Side-chain swaps in a minibinder against an Armillaria protein

The target was a fungal N-terminal domain-containing protein from Armillaria.

Target sequence: MSMDSSLTLSKHSKSTSVAVFMSVVLQSVGAGMAQYIAVYTFLFYVLFIHPHVSPFMVLRRLQDTIDETTVLFNENRTLLVTVEQTLRELRAGTYMLTAGHLNAYRRVSITDVRSWKAYASKVKDTWKKAHEYRRRITDVKTKIEVKLLEDAEVNEQAVLRQLVHTNNMV

Starting minibinder sequence: NDDYSDYSPETRLEFKEPAVTLGIAAMTEVGKAKGPAAAAKAAEVSAELLEKVETASIDELINLVLDYLAEQQ

Modelled complex:
Amino acid sequence: MSMDSSLTLSKHSKSTSVAVFMSVVLQSVGAGMAQYIAVYTFLFYVLFIHPHVSPFMVLRRLQDTIDETTVLFNENRTLLVTVEQTLRELRAGTYMLTAGHLNAYRRVSITDVRSWKAYASKVKDTWKKAHEYRRRITDVKTKIEVKLLEDAEVNEQAVLRQLVHTNNMV
Amino acid sequence: NDDYSDYSPETRLEFKEPAVTLGIAAMTEVGKAKGPAAAAKAAEVSAELLEKVETASIDELINLVLDYLAEQQ
């Protein structure tokens, strides 16, 4: 019975905690500052903290996935011809997305909301392309992992053949 | 879209609610500072956010807040 209550609180604890935090902060500032604090808290959360909205977090996760896949690629160089071009295209594309996002972020003026709307448009485009690249890198990673399993099977079969051959020579 | 495909609808809502909560707080305080017409519009947009929170994408919800804030600048 207490477990169900605890689970319910856990599912809503993040939203409840944010509401309590904002209420405390707004009570702690003077009336003239409340609008600025509330707006900047919203913007900071959206741009830097939210794991699925922040372009910084989305691009970092994409880069981490490409780096992980690159390690798998280097360990399995027999796949160089089939996947190397795609991996390089995705890496280059991710550098372009990151640079484009940083350039758009640099042009944002906190006091100019029109610059915010332009930045939001660039963020939306960045998300669309990052999701496409994530899908493509996941496909490449799967291809490499399948090849890893195929090579392991071939290696075990070769060892077995050698054992059988050695036994026959004796 | 793939970032959200592995999450339950309840978990996707959990990601949206903090951004919506902070957005409503921002619009409420701007409305208080700007006057009765701005406050009425903030309440209207806040109601739209809450109505759409389960179905709209998080970028649509954030854009509603940004549009209100830009209008009040």
């Amino acid at each position: 019975m207490s477990m169900d209550s605890s689970l319910t609180l856990s599912k809503h604890s993040k939203s409840t905690s944010v509401a309590v935090f904002m209420s405390v902060v707004l009570q702690s500032v003077g009336a003239g500052m409340a609008q600025y604090i509330a707006v900047y808290t919203f913007l900071f959360y959206v741009l830097f903290i939210h794991p699925h909205v922040s372009p910084f977090m989305v691009l970092r996760r994409l880069q981490d996935t490409i780096d992980e896949t690159t390690v798998l690629f280097n360990e399995n160089r027999t796949l160089l011809v089939t996947v190397e071009q795609t991996l390089r295209e995705l890496r280059a594309g991710t550098y372009m997305l990151t640079a484009g996002h940083l350039n758009a972020y640099r042009r944002v003026s906190i006091t100019d909301v029109r610059s915010w709307k332009a930045y939001a448009s660039k963020v939306k485009d960045t998300w669309k392309k990052a999701h496409e690249y994530r899908r493509r890198i996941t496909d490449v990673k799967t291809k490499i992992e399948v090849k890893l399993l195929e090579d392991a099977e071939v290696n075990e079969q070769a060892v077995l053949r050698q054992l059988v051959h050695t036994n026959n020579m004796v | 879209n793939d970032d959200y495909s592995d999450y339950s609808p309840e978990t996707r809502l959990e990601f949206k609610e903090p951004a919506v909560t902070l957005g409503i707080a921002a619009m409420t305080e701007v409305g208080k500072a700007k006057g009765p017409a701005a406050a009425a519009k903030a309440a209207e947009v806040s109601a739209e956010l809450l109505e759409k929170v389960e179905t709209a994408s998080i970028d649509e919800l954030i854009n509603l807040v940004l549009d209100y804030l830009a209008e009040q600048q």

All structures and binding effects described here were predicted by computation, and none was measured.

Mutant 1. The starting binder received p.Tyr4Trp + p.Glu14Phe + p.Leu69His. Its loop residue Tyr4 had rested on target His52, Glu14 in helix 1 had grazed target Ser10, Lys11 and Lys14, and Leu69 in helix 3 had lain against target Val39. Predicted binding strength was far lower than for the start, which remained the working design. The mutant could not be placed reliably on the target. A polar histidine may have suited Val39 poorly, but the three swaps could not be judged separately.

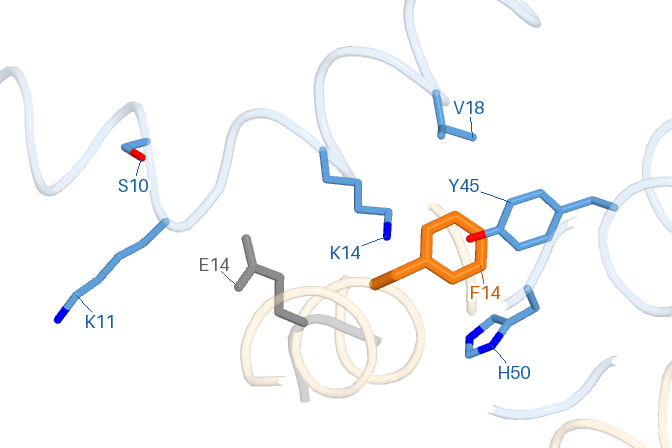
The p.Glu14Phe swap overlaid on the earlier pose, with the old side chain in gray, the new one in orange and target residues, including Ser10, Lys11 and Lys14, in blue. Each close-up shows one of several predicted models, with close polar atoms joined by dashes; a bond that most other predictions lack is treated as absent in the text.

Mutant 2. Both swaps in p.Glu14Ser + p.Ala19Ser fell in helix 1, where Glu14 had brushed target Ser10, Lys11 and Lys14, and Ala19 had sat against target Tyr45. Versus the working design, the mutant was predicted to bind far more weakly, and it was dropped. Its binding arrangement was uncertain. Serine favors a helix less than either original residue, so a less stable helix 1 was one possible cause.

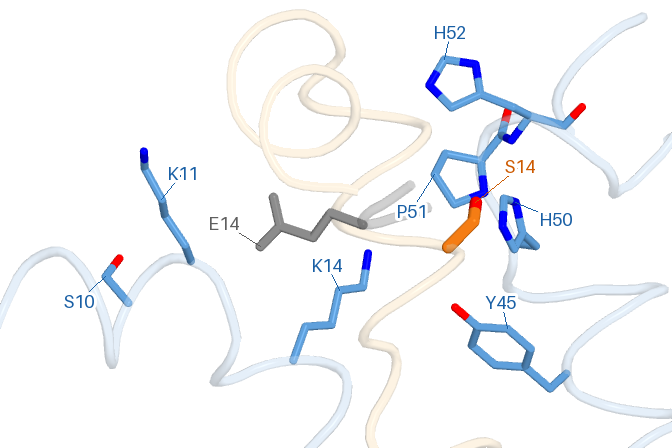
The p.Glu14Ser swap overlaid on the earlier pose, near target Ser10, Lys11 and Lys14.

Mutant 3. The swaps p.Asp2Glu + p.Ala70Arg + p.Gln73Arg altered both ends of the binder. Asp2 had lightly touched target His131, as Ala70 had target Val113 and Lys117. Gln73 had leaned on target Asp112 and Val113 and hydrogen-bonded to the backbone of target Thr111 and Val113. This binder was a far weaker predicted hit than the working design and was set aside. No dependable complex emerged, although two new arginines near target Lys117 could have caused charge repulsion.

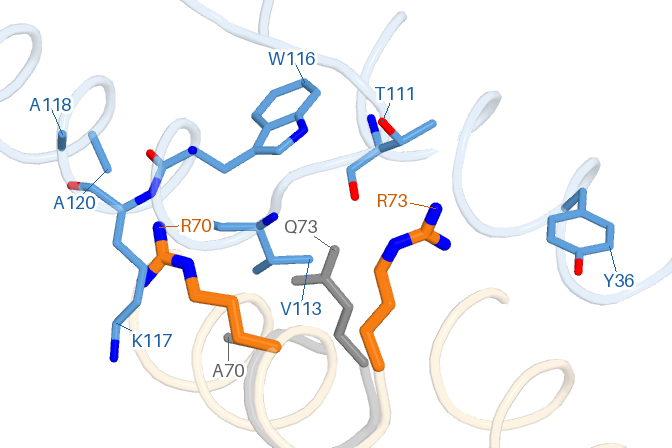
The p.Ala70Arg + p.Gln73Arg swaps overlaid on the earlier pose, with target Thr111, Val113, Trp116 and Lys117.

Mutant 4. In p.Tyr7His + p.Leu22Met, the loop tyrosine being replaced had contacted target His52, and the helix 1 leucine had nestled among target Val18, Met22, Thr41, Phe42 and Tyr45. Modelling against the target placed the mutant below the working design, which was retained. The new contacts were unresolved. Flexible methionine may have filled this largely nonpolar site less well than branched leucine, though the loop swap could equally have been responsible.

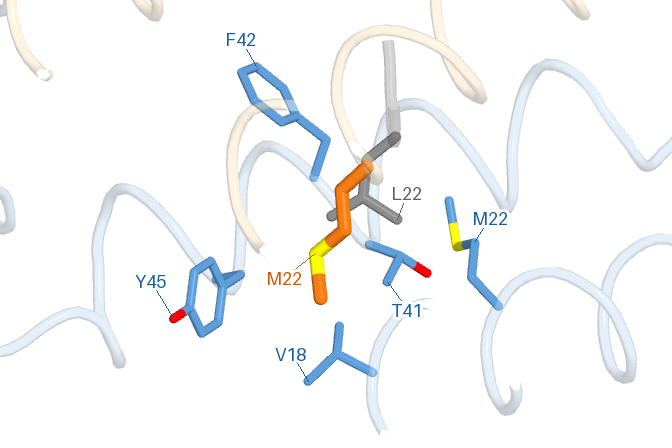
The p.Leu22Met swap among target Val18, Met22, Thr41, Phe42 and Tyr45.

Mutant 5. The single swap p.Ser5Asp changed a residue in the binder's N-terminal loop that had made no lasting contact with the target. Computed binding strength appeared higher than for the working design, and the mutant took its place. Asp5 also lacked a steady partner, but the binder shifted, so that its Leu69 gained target Phe42 and its Asp3 left target His131. Direct contacts did not explain the gain, which may have come through the loop's shape or charge.

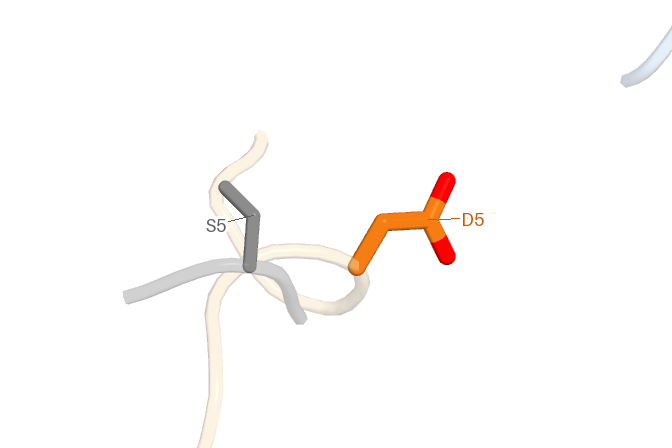
The p.Ser5Asp swap, with the old binder overlaid on the new pose and no target residue near enough to draw.

Mutant 6. The swap p.Ile58Lys replaced a helix 3 isoleucine that had sat against target His50 and Val53. Compared with the working design, the mutant was expected to bind far more weakly, and it was not kept. It had no well-defined position on the target. Because this swap stood alone, it suggested that position 58 needed a nonpolar side chain, probably because a charged amine is costly to strip of water beside a valine.

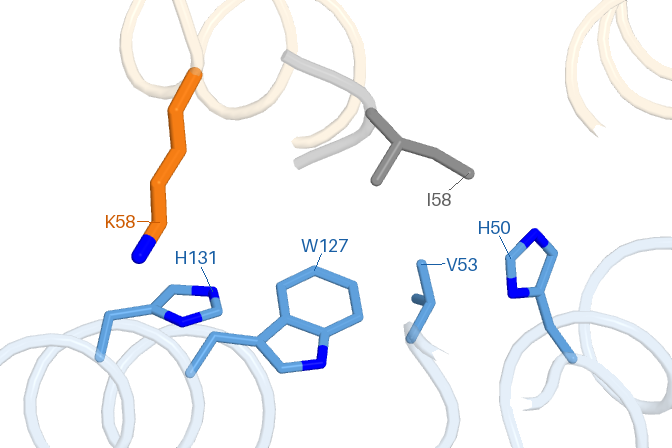
The p.Ile58Lys swap overlaid on the earlier pose, with target His50, Val53, Trp127 and His131.

Mutant 7. The swap p.Glu29Pro removed a helix 1 glutamate that had lain across target Leu26, Ala34, Gln35 and Ala38. The resulting binder was a predicted hit comparable to the working design, which kept Glu29. Pro29 made no persistent target contact, and the binder adopted a different pose. Proline usually disturbs a helix, so the even result may have reflected another way of docking more than tolerance within the original one.

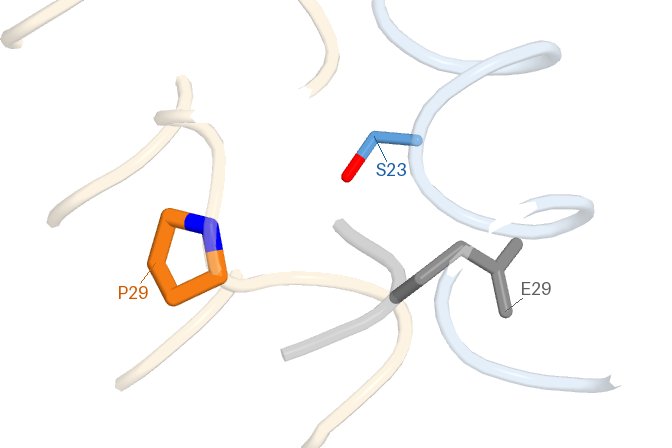
The p.Glu29Pro swap near target Ser23, with the old binder overlaid on the new pose.

Mutant 8. The pair p.Glu17His + p.Asp67Phe replaced two acidic residues. In the working design, Glu17 of helix 1 had touched and hydrogen-bonded to target Ser10, and Asp67 of helix 3 had formed a salt bridge with target Lys124. The prediction put the mutant far below the working design, and both swaps were discarded. No trustworthy arrangement was found. Phenylalanine could not have maintained the salt bridge, a plausible cost, but its share of the loss was unknown.

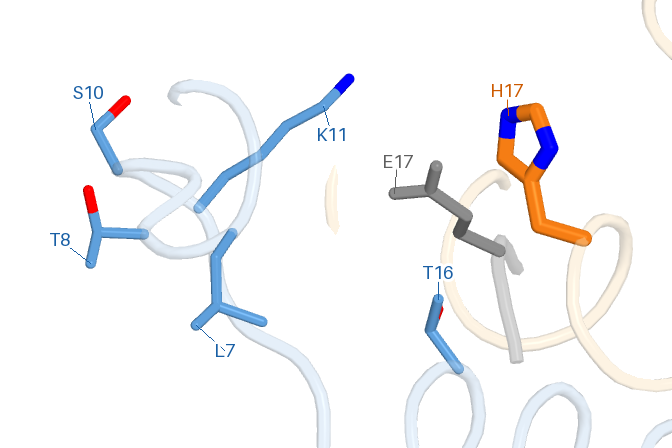
The p.Glu17His swap with target Leu7, Thr8, Ser10, Lys11 and Thr16.

Mutant 9. The combination p.Asp2Arg + p.Phe15Ser + p.Leu69Gln involved three separate sites. Binder Asp2 had skimmed target His52 and Arg61, and Leu69 had contacted target Val39 and Phe42. Phe15 in helix 1 had covered the target loop of His50, Pro51 and His52, with a backbone hydrogen bond to His50. Predicted binding strength was far lower than for the working design, which stood unchanged. The new interface could not be defined. Exchanging two hydrophobic contact residues for polar ones probably sacrificed buried nonpolar surface.

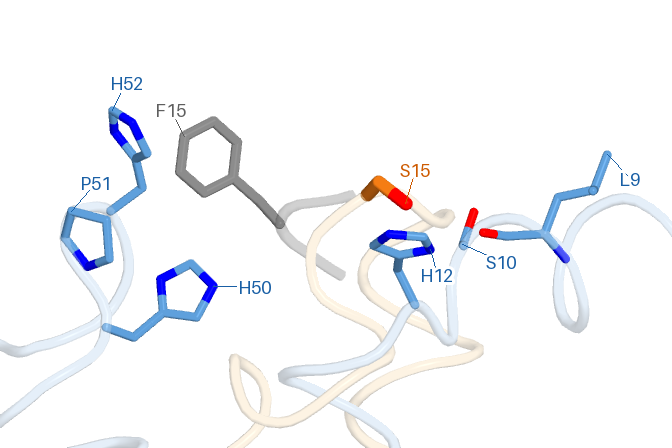
The p.Phe15Ser swap overlaid on the earlier pose, beside target His50, Pro51 and His52.

Mutant 10. The swaps p.Tyr4Phe + p.Ser57Asp lay in binder loops, where Tyr4 had rested on target His52 and Ser57 had had no regular partner on the target. Set against the working design, the mutant bound more weakly in the model and was dropped. The pose shifted, Phe4 only grazed target His131, and Asp57 stayed unengaged. Loss of the His52 contact may have mattered, although an indirect effect of Asp57 could not be excluded.

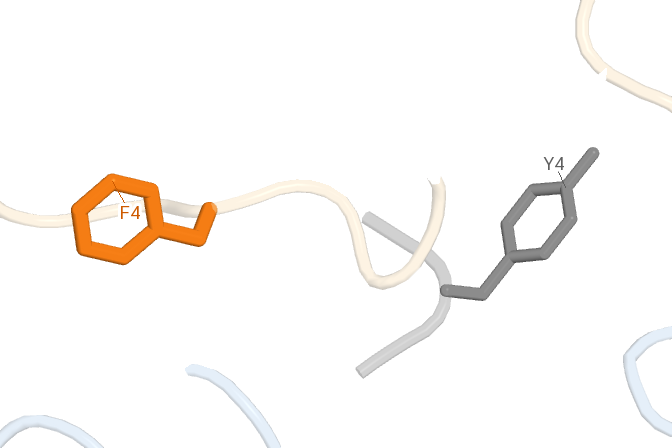
The p.Tyr4Phe swap, with the old binder overlaid on the new pose and no target residue within drawing range.

Mutant 11. Both swaps in p.Asp59Phe + p.Leu69Trp lay in helix 3. Asp59 had made only glancing contact with target His131, while Leu69 had met target Val39 and Phe42. This binder was a far stronger predicted hit and became the working design. In a shifted pose, Phe59 lay against target Val53, Val123, Lys124 and Trp127, and Trp69 against target Val39, Tyr40, Leu43, Val113 and Trp116. Binder Leu66 and Ala70 gained target Lys117 and Val113, respectively, and Tyr4 moved from target His52 to Trp127. Binder Phe15 lost target Pro51, and Ala19 lost target Tyr45. The large rings probably filled two hydrophobic patches that the smaller residues had left underused, though neither could be credited alone.

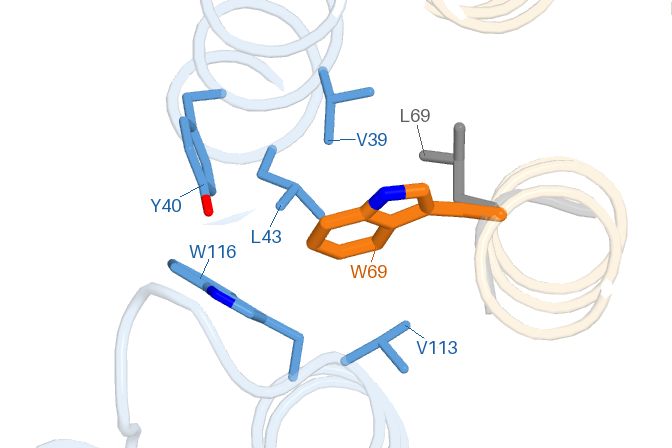
The p.Leu69Trp swap among target Val39, Tyr40, Leu43, Val113 and Trp116, with the old binder overlaid on the new pose.

Mutant 12. The swaps were p.Phe15Val + p.Ala25Val + p.Phe59Leu. Binder Phe15 had covered target His50 and His52, Ala25 in helix 1 had brushed target Met22 and Ala38, and Phe59 had occupied the patch around target Trp127. Modelling placed the mutant below the working design, so none was adopted. Val15 kept only the backbone hydrogen bond to target His50, Leu59 retained only target Trp127, and Val25 just reached target Leu26 and Ala38. Although binder Ala19 regained target Tyr45, the smaller aliphatic side chains apparently could not match the coverage of the two rings.

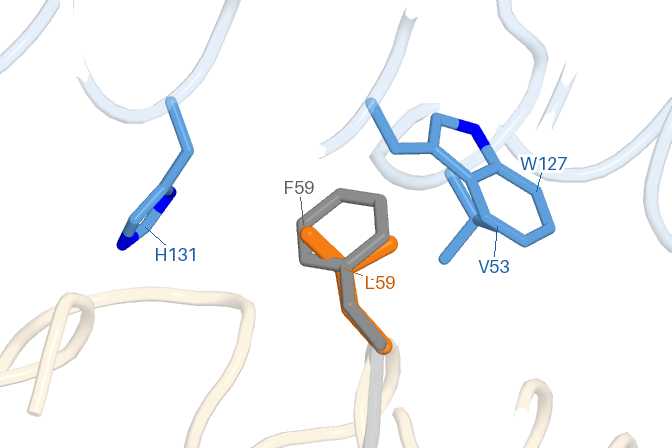
The p.Phe59Leu swap with target Val53, Trp127 and His131, the old binder overlaid on the new pose.

Mutant 13. In p.Asp2Glu + p.Ala33Arg + p.Leu66Asn, the outgoing Asp2 had by now formed salt bridges with target Lys124 and Lys128. Ala33 in helix 1 had abutted target Gln35, and Leu66 in helix 3 had lain along target Lys117. Binding strength was computed to be far lower than for the working design, which was kept. The mutant's placement was too uncertain to assign contacts. Arginine may have crowded a close approach, or asparagine may have weakened helix 3 and its nonpolar face.

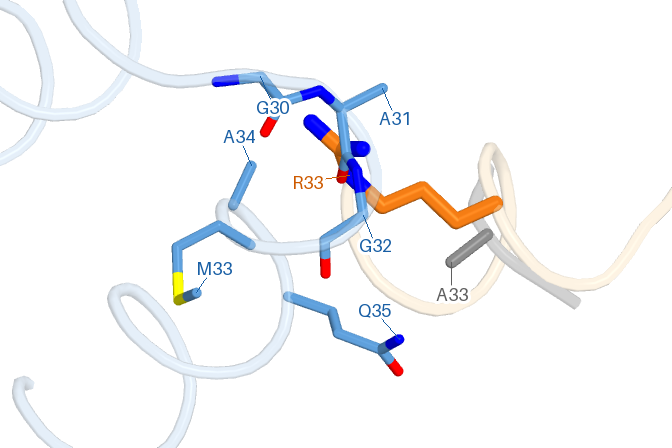
The p.Ala33Arg swap overlaid on the earlier pose, beside target residues Gly30 to Gln35.

Mutant 14. The swap p.Ala19Val enlarged a helix 1 residue that had only skirted target Phe42, Tyr45 and Val46. Mutant and working design were predicted to bind about equally, so alanine stayed. Val19 settled against target Val46, binder Tyr4 gained target His52 and Ile58 gained target His50, while Ile62 lost target Phe42. The site seemed to have room for a slightly larger nonpolar group, with gains and losses roughly cancelling.

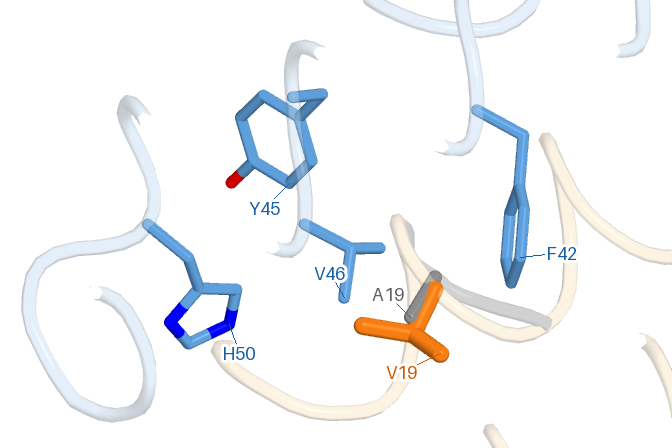
The p.Ala19Val swap with target Phe42, Tyr45, Val46 and His50.

Mutant 15. The pair p.Ile62Tyr + p.Trp69Tyr put two tyrosines into helix 3. Ile62 had contacted target Phe42 and Val46, and Trp69 had spanned target Val39, Tyr40, Leu43, Val113 and Trp116. The calculation ranked the mutant far below the working design, and it was discarded. Tyr62 kept the isoleucine's partners and added target Leu43, Leu47 and Ala120, but Tyr69 held only target Val39 and Val113. Binder Ala70 lost target Val113, and Ala19 gained target Tyr45. The smaller ring at 69 probably underfilled its site, and the hydroxyl of Tyr62 may have been costly in nonpolar surroundings despite the added contacts.

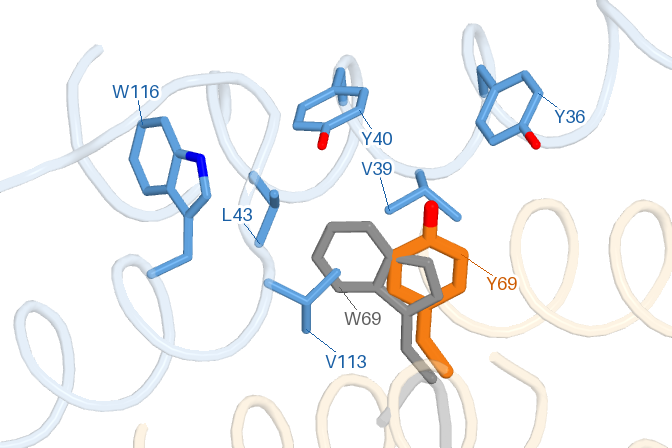
The p.Trp69Tyr swap with target Val39, Tyr40, Leu43, Val113 and Trp116.

Mutant 16. The swaps were p.Pro18Gly + p.Ala19Val + p.Leu50Gln. In helix 1, Pro18 had rested on target Tyr45, and Ala19 had lightly touched target Phe42, Tyr45 and Val46. Leu50 in helix 2 had made no sustained target contact. Modelling against the target placed the mutant above the working design, and all three swaps were carried forward. Val19 met target Phe42, which binder Leu22 gave up, while Gly18 and Gln50 had no steady partners on the target. Binder Phe15 regained target Pro51 but lost its hydrogen bond to target His50, Ile62 gained target Val53, and Tyr4 left target Trp127. Since valine alone had been neutral, the gain seemed to need at least one companion swap, perhaps because removing proline let helix 1 resettle.

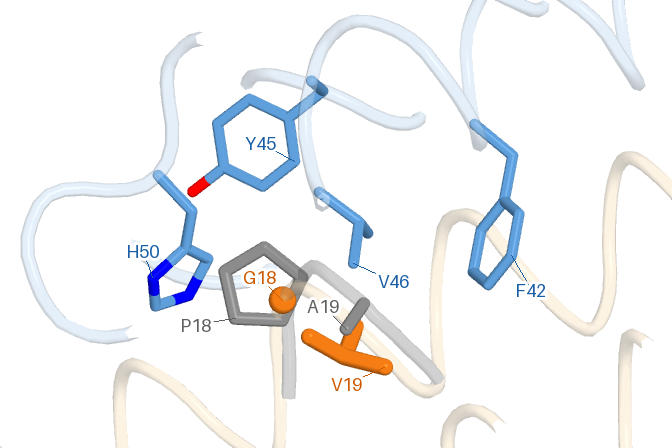
The p.Pro18Gly + p.Ala19Val swaps with target Phe42, Tyr45, Val46 and His50.

Mutant 16 was the best design overall, with a confidently modelled interface and predicted binding far stronger than that of the start. It carried p.Ser5Asp + p.Pro18Gly + p.Ala19Val + p.Leu50Gln + p.Asp59Phe + p.Leu69Trp.

Final sequence: NDDYDDYSPETRLEFKEGVVTLGIAAMTEVGKAKGPAAAAKAAEVSAELQEKVETASIFELINLVLDYWAEQQ

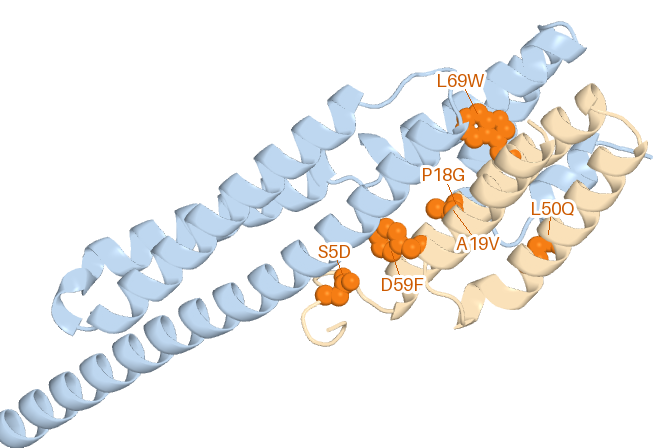
The whole final complex, with the target in pale blue, the binder in pale orange and the side chains that differ from the start as orange spheres.

For this target, the predictions favored a broad hydrophobic face on binder helices 1 and 3. The largest gain came with two aromatic residues introduced together, Phe59 against the patch around target Trp127 and Trp69 against the patch around target Val39 and Trp116. Nonpolar Ile58, Ile62 and Val65 covered target Val53, Val46 and Phe42, while Leu66 lay along target Lys117 and acidic Asp67 paired with its charge. On helix 1, the favored design had an aromatic Phe15 on the target's His50 to His52 loop, a small nonpolar residue at 19, Leu22 against target Val18, Met22 and Tyr45, and compact alanines at 25, 26 and 33. Away from the contacts, aspartate was preferred to serine at binder position 5.

The clearest thing to avoid was lysine at binder position 58, which by itself sharply lowered predicted binding. The predictions also disfavored mutants with smaller or more polar residues at 15 and 69, leucine in place of Phe59, tyrosine at 62, serine at 19, asparagine at 66, arginine at 33, 70 or 73, or loss of the acid at 67. Each of these came with other swaps, so the evidence against any one of them was only suggestive.